# Exploring a nanobody's interface with a phage tail assembly protein

Target, a phage tail assembly protein from Corynebacterium: MATFTLDSLREVVDKKYAPTVIEDGDTRYELPNILRLEKKKRDKIFDLIASIEGAIEDGDGEDFDAQLSIFSEIIETAEKNGNGKALVNNLDDPAMLLEVATSWMEASELGEAEL

Starting nanobody: EVQLVESGGGLVQPGGSLRLSCAASGVPLSFNVMGWFRQAPGKGREFVATHRAILYDERTNYADSVKGRFTISRDNAGNSVYLQMNSLRAEDTAVYYCLFVHIIDYLRNPDPKYWGQGTQVTVSS

Modelled complex:
Amino acid sequence: MATFTLDSLREVVDKKYAPTVIEDGDTRYELPNILRLEKKKRDKIFDLIASIEGAIEDGDGEDFDAQLSIFSEIIETAEKNGNGKALVNNLDDPAMLLEVATSWMEASELGEAEL
Amino acid sequence: EVQLVESGGGLVQPGGSLRLSCAASGVPLSFNVMGWFRQAPGKGREFVATHRAILYDERTNYADSVKGRFTISRDNAGNSVYLQMNSLRAEDTAVYYCLFVHIIDYLRNPDPKYWGQGTQVTVSS
């Protein structure tokens, strides 16, 4: 049985649910684990993910540009330091956006899986 | 490697019930959609029902033709999905396919869907 202080609990959570960080010179973009986001941001992200699922149900081929736009908005919503629009503008290459979104969502999934 | 094993199909009279099961292995337990599509002879594969699991957020959706008669559910472990089919009609006759999608795979693959081999449901007097 572990006994925590609030500080030791915070330290454990900070390590287990580490953010995805992108540095560009003096600018630091930070995407916290989904479980560390405010409820308002989590709810918005869940709604955005739900809009992707509509294409599954319709049986249509994937609209890649629409999906990129949804993931771009998810990333912008998640960014902690008020730099979300700047980050998304810098990820205007689809490959860069996909790499960031994949890494961030996988990190958020692994934290959930370890609970 | 994703594996999907369906069961529960069979022959039933109109008005009857069946319960389909799909067990998934080799899959992430979150950020996924599981569900059912069906294909009648001479027709395309059509949507029946989905269950989405994104962390603690869970949502279901149904085709209009099955609302109120079919119920999708998932076991507590999250690796099996069920379709309770009540008030069955002749037009429900089809091969029912289990679907799995890991949502992150939309970022990597043009077609991220995994399909089971299908289970036959026949509704006949």

The site lies on the target's helices, where hydrophobic residues such as I34, F46, I49, I56, F71, L98 and M105 sit among charged ones, including R42, D47, E53, E57 and E109. All structures and outcomes here are computed, not measured. Numbering is sequential along each chain, with no antibody scheme, and residues belong to the binder unless called the target's.

## Step 1

F31 in CDR1 touches target I34, M105, S108 and E109. In CDR2, I54 and D57 meet target F46, while L107 in CDR3 meets target F71 and L98. Will F31→Y/I54→L/D57→N/L107→V let the binder engage more strongly?

No, predicted binding is far weaker, and the starting design stays. No reliable pose emerges, so contacts cannot explain the loss.

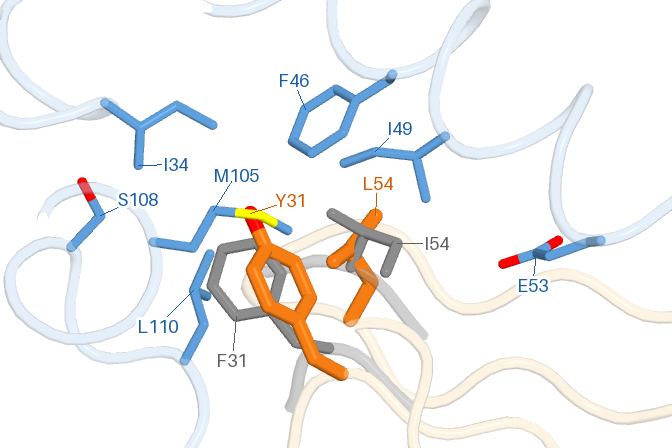
F31→Y and I54→L near target I34, F46 and M105, with old side chains gray, new ones orange and target residues blue. Dashes in these pictures mark polar contacts in a single prediction; the text counts only contacts that most of the models share.

## Step 2

I104 in CDR3 rests against target T102 and M105. What is the predicted binding consequence of I104→V?

None to speak of, so isoleucine stays. Valine keeps only target M105, suggesting that the other contact matters little.

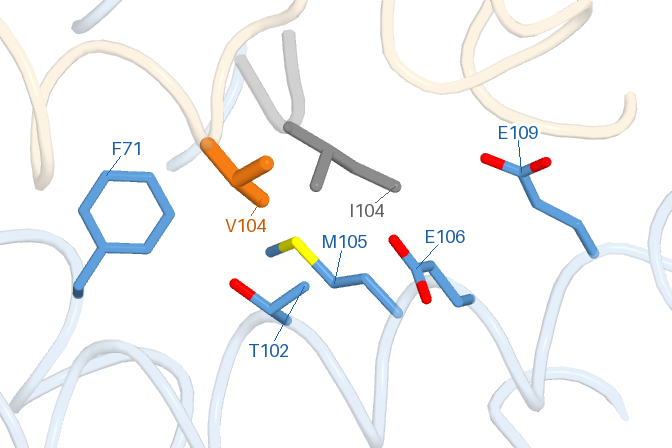
I104→V beside target T102 and M105.

## Step 3

V33 in CDR1 touches target I56, I54 meets target F46 and I49, L107 meets target F71 and L98, and R108 pairs with target E106. What does V33→R/I54→V/L107→V/R108→Y do to binding?

It severely impairs predicted binding and is dropped. The pose is uncertain. Shortening two hydrophobic side chains and charging a third may undermine packing, but no single cause can be identified.

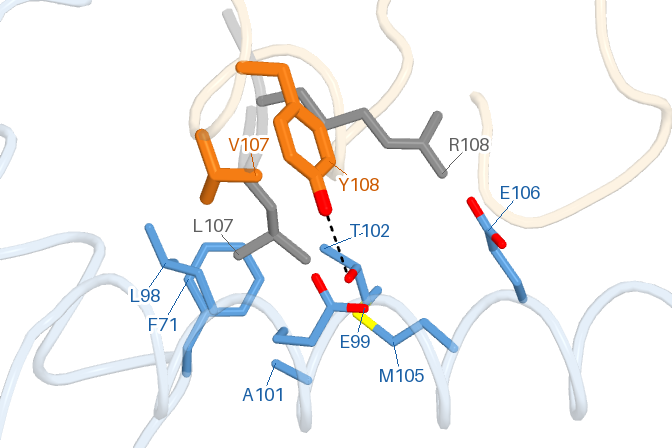
L107→V and R108→Y near target F71, L98 and E106.

## Step 4

V33 lies against target I56, while Y56 in CDR2 touches target L35 and F46 and hydrogen-bonds to target R42. Is V33→N/Y56→I expected to increase affinity?

No, a decrease is expected, and neither is kept. N33 only grazes target E53, and the new isoleucine retains just target L35. A polar residue may suit position 33 poorly, though the two effects are not separated.

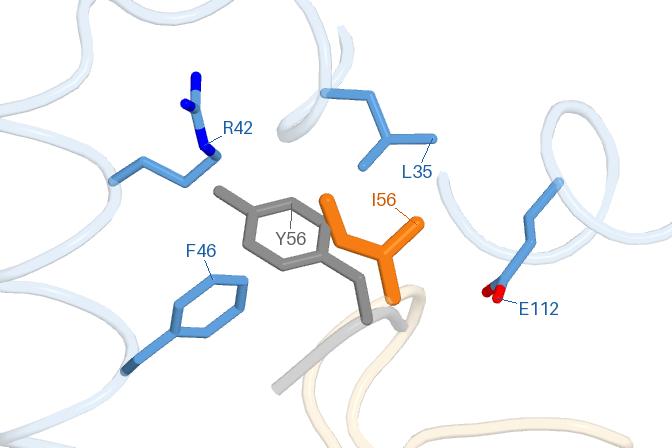
Y56→I near target L35, R42 and F46.

## Step 5

L55 in CDR2 sits against target I34, L35 and F46. Will L55→R strengthen engagement?

No, predicted binding is about as strong, and leucine stays. Arginine merely brushes target F46 and E114, and Y56 loses its bond to target R42, while R52 gains target I49. The leucine's packing seems dispensable.

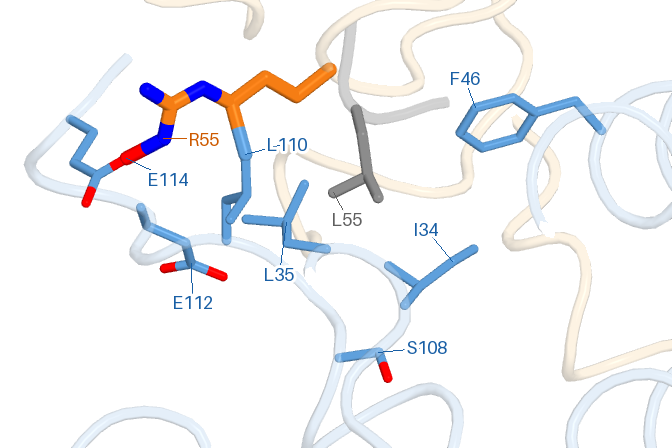
L55→R near target I34, L35, F46 and E114.

## Step 6

R52 in CDR2 touches target A50 and forms a salt bridge with target E53. Which word describes the predicted effect of R52→S?

Improvement, making this the running best. Serine hydrogen-bonds to target E53, and I103 gains contact with target F71. A small donor may satisfy the carboxylate while letting the loops settle more comfortably.

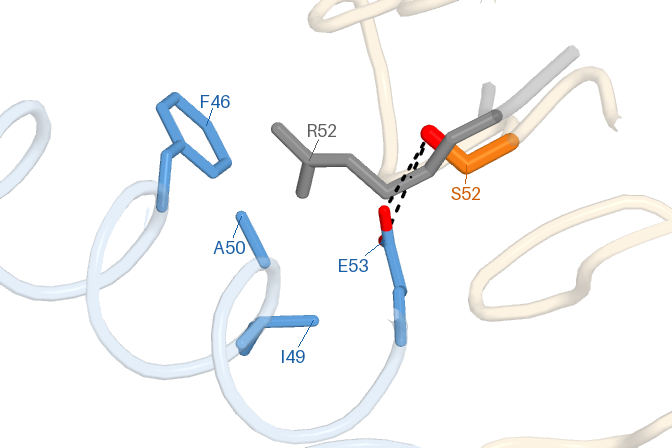
R52→S beside target A50 and E53.

## Step 7

R59 in CDR2 pairs with target D47 and touches target A50. K113 in CDR3 pairs with target E62 and touches target I56. How does R59→F/K113→V affect binding?

It greatly impairs modelled binding and is discarded. Neither new residue holds a steady contact, although I104 gains hydrophobic neighbors. Removing positive charges beside acidic residues is a plausible cause, with each mutation's share unknown.

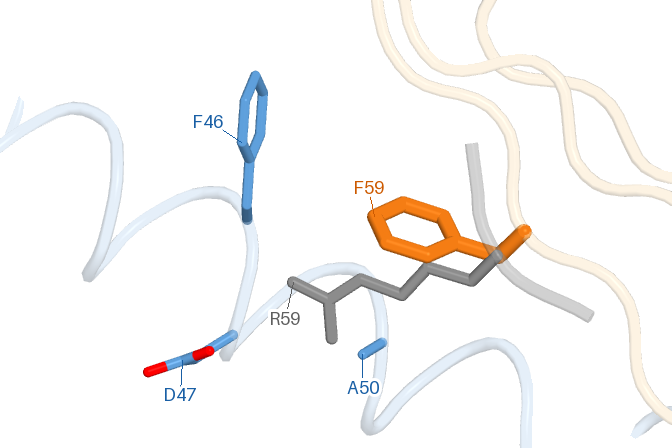
R59→F near target F46, D47 and A50.

## Step 8

S52 bonds to target E53, Y56 bonds to target R42, D57 touches target F46, and K113 pairs with target E62. Should S52→E/Y56→E/D57→N/K113→V raise affinity?

No, a large decrease is expected, and the running best stands. E56 forms a salt bridge with target R42 and N57 keeps target F46, but V113 loses contact. E52 sits close to target E53, so repulsion between like charges probably contributes.

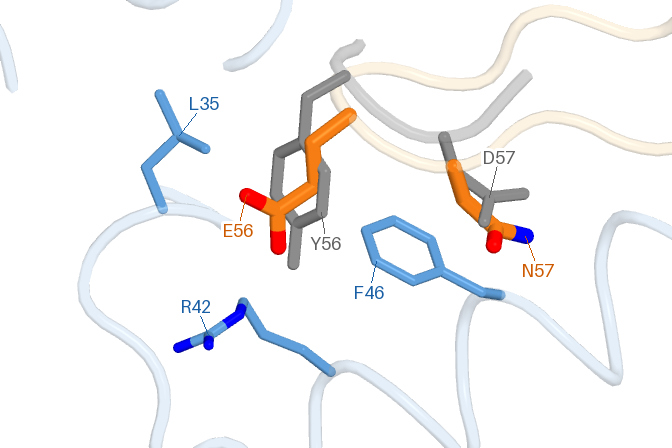
Y56→E and D57→N near target L35, R42 and F46.

## Step 9

D57 leans on target F46, and Y106 in CDR3 contacts target I52, I56, E62 and Q67. Will D57→N/Y106→F make the binder engage more strongly?

Yes, stronger binding is predicted, and both are carried forward. N57 stays on target F46, while F106 trades target E62 for target A55. Phenylalanine may better suit this mostly hydrophobic patch, and a neutral amide may better suit the acidic target. Either could account for the gain, which comes despite R59 losing its salt bridge to target D47.

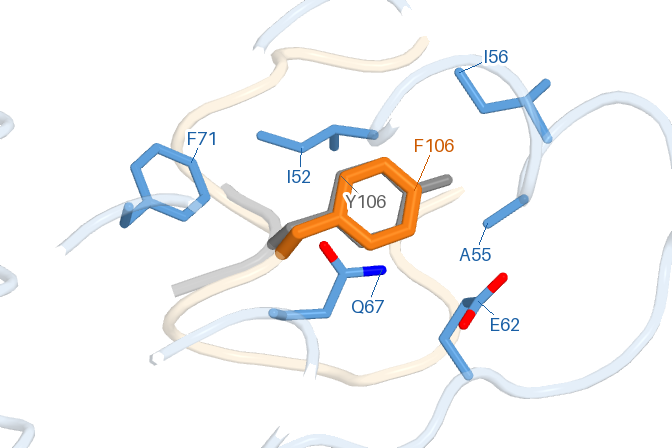
Y106→F among target I52, A55, I56 and Q67.

## Step 10

In CDR3, L99 grazes target I56, and L107 nestles among target L68, F71 and L98. What is predicted for binding with L99→F/L107→D?

Decline. The drop is steep, and neither is kept. F99 reaches target I56, but D107 holds no lasting contact, and F106 shifts toward target F71 and L98. A carboxylate is costly to bury, which likely keeps it off this patch.

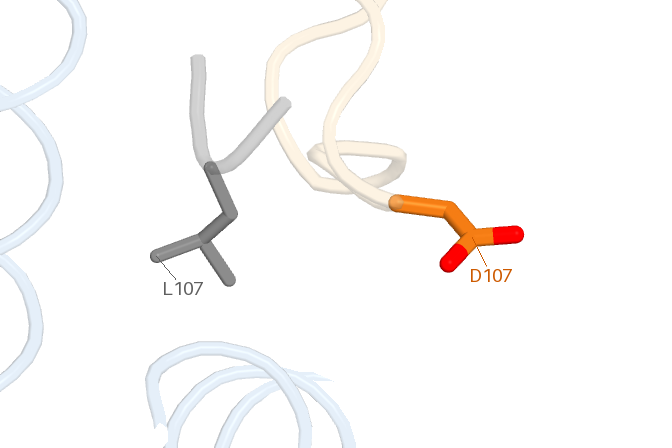
L107→D with the old binder laid onto the new pose and no target residue near enough to draw.

## Step 11

N57 touches target F46. In CDR3, I103 meets target I49 and I52, R108 meets target L98, and K113 meets target I56. What does N57→A/I103→P/R108→E/K113→R do to binding?

It sharply impairs predicted binding and is set aside. A57 and E108 keep the same neighbors and R113 bonds to the backbone of target I56, but P103 loses target I52. Proline may distort the loop, or the added negative charge may be unwelcome. The modest contact changes do not settle it.

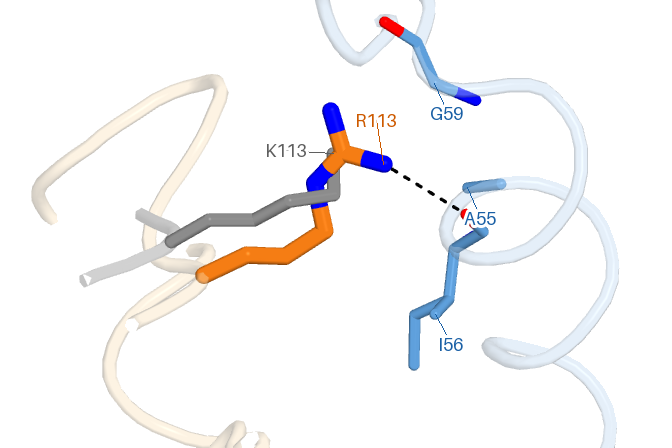
K113→R near target A55, I56 and G59.

## Step 12

L29 in CDR1 skims target E109, V33 meets target E53 and I56, Y56 engages target L35, R42 and F46, and K113 touches target I56. Is L29→N/V33→I/Y56→P/K113→I expected to increase affinity?

Yes, an increase is expected, and all four join the running best. I33 keeps the same partners, while N29, P56 and I113 make little or no contact. Nearby, P28 gains target E109, and F31 gains target W104 and S108. The benefit may come from reseating CDR1, but no one mutation can be credited.

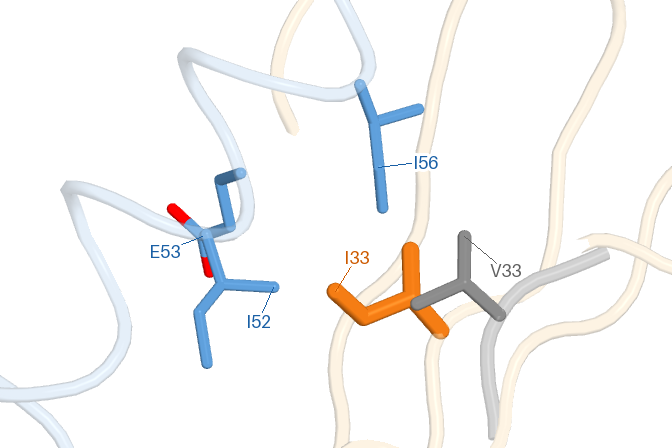
V33→I near target I52, E53 and I56.

## Step 13

S30 in CDR1 only just reaches target E109. Will S30→Y strengthen engagement?

No, predicted binding is much weaker, so serine stays. Tyrosine lies against target E109, but in CDR2, S52 loses target F46, I54 loses target I34, and R59 loses its salt bridge to target D47. Bulk in one loop may displace another.

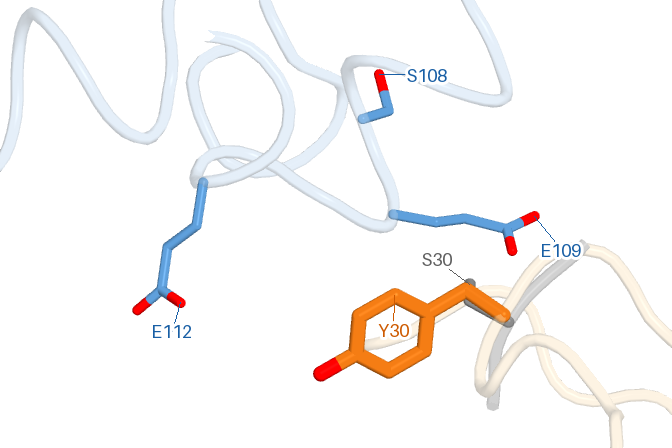
S30→Y near target S108, E109 and E112.

## Step 14

P56 lightly brushes target L35 and R42, and F106 rests on target I52 and I56. Which word sums up the predicted effect of P56→D/F106→Y?

Decline. It is large, and both are dropped. Y106 hydrogen-bonds to target Q67 and the backbone of target G61, yet it and I33 both lose target I56. D56 grazes target L35 and E112. The new bonds may not repay lost packing and a closer approach of negative charges.

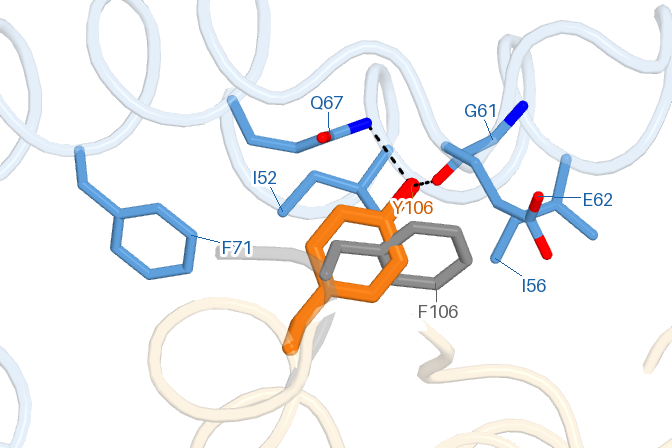
F106→Y among target I52, I56, G61 and Q67.

## Step 15

R59 now lies against target F46, bonds to its backbone, and forms salt bridges with target D47 and E53. What does R59→K do to binding?

It strongly impairs predicted binding, so arginine stays. Lysine keeps only the packing against target F46, and neighboring CDR2 contacts also slip. Charge alone seems insufficient, probably because arginine's broad guanidinium group can reach several partners at once.

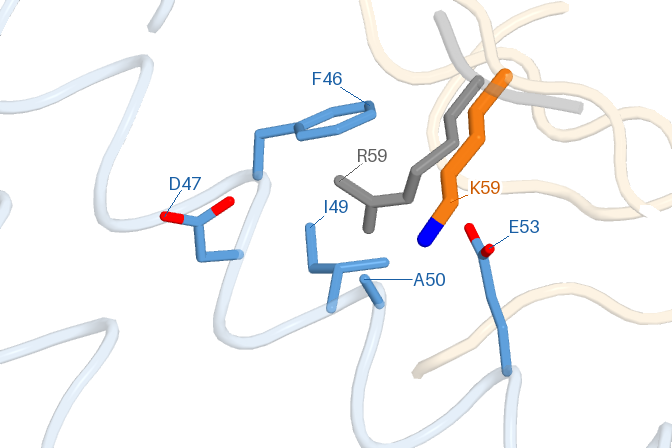
R59→K near target F46, D47 and E53.

## Step 16

L55 now skims target I34 and L35, while R59 links target F46, D47 and E53. Should L55→I/R59→Y raise affinity?

No, a large decrease is expected, and neither is kept. I55 meets target E112, while Y59 retains only packing against target F46. As with lysine, losing arginine's polar network is the likely cause, although the other mutation may contribute.

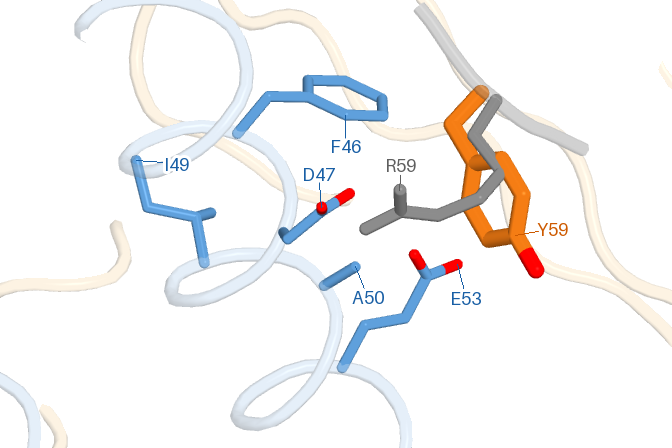
R59→Y near target F46, D47 and E53.

## Which design comes out on top?

The design from step 12 is predicted to bind far better than the start. It carries L29→N/V33→I/R52→S/Y56→P/D57→N/Y106→F/K113→I.

Final nanobody: EVQLVESGGGLVQPGGSLRLSCAASGVPNSFNIMGWFRQAPGKGREFVATHSAILPNERTNYADSVKGRFTISRDNAGNSVYLQMNSLRAEDTAVYYCLFVHIIDFLRNPDPIYWGQGTQVTVSS

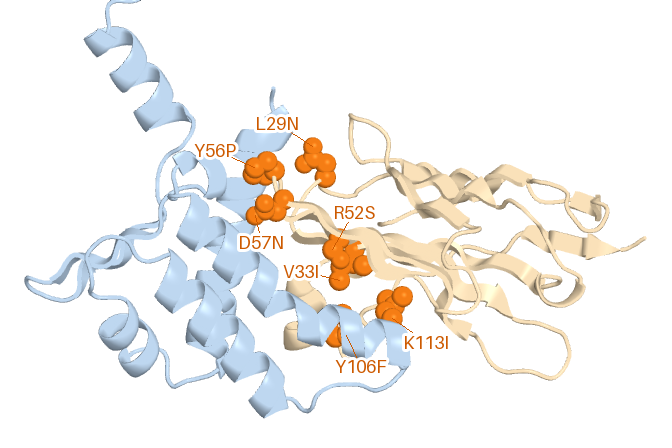
The final complex, with the target pale blue, the binder pale orange and side chains that differ from the start as orange spheres.

## What does this target want from a binder?

The predictions favor a hydrophobic CDR3, with I103, I104, F106 and L107 covering target I49, I52, I56, F71, L98 and M105. In CDR1, the best design places aromatic F31 against target I34, W104 and M105, keeps position 30 small, and puts a branched hydrophobic residue at 33 beside target I56.

In CDR2 they favor precise polar contacts: a small donor at 52 for target E53, and arginine at 59 to bridge target D47 and E53. A neutral amide at 57 bonds to target D43 and the backbone of target R42, though its benefit is never isolated. Arginine at 55 and valine at 104 appear tolerated.

The predictions argue against replacing R59, even with lysine, and against a bulky ring at 30. Less certainly, because these mutations come in combinations, they disfavor acids at 52 and 56, polar residues at 33, proline at 103, and a shorter or charged side chain at 107.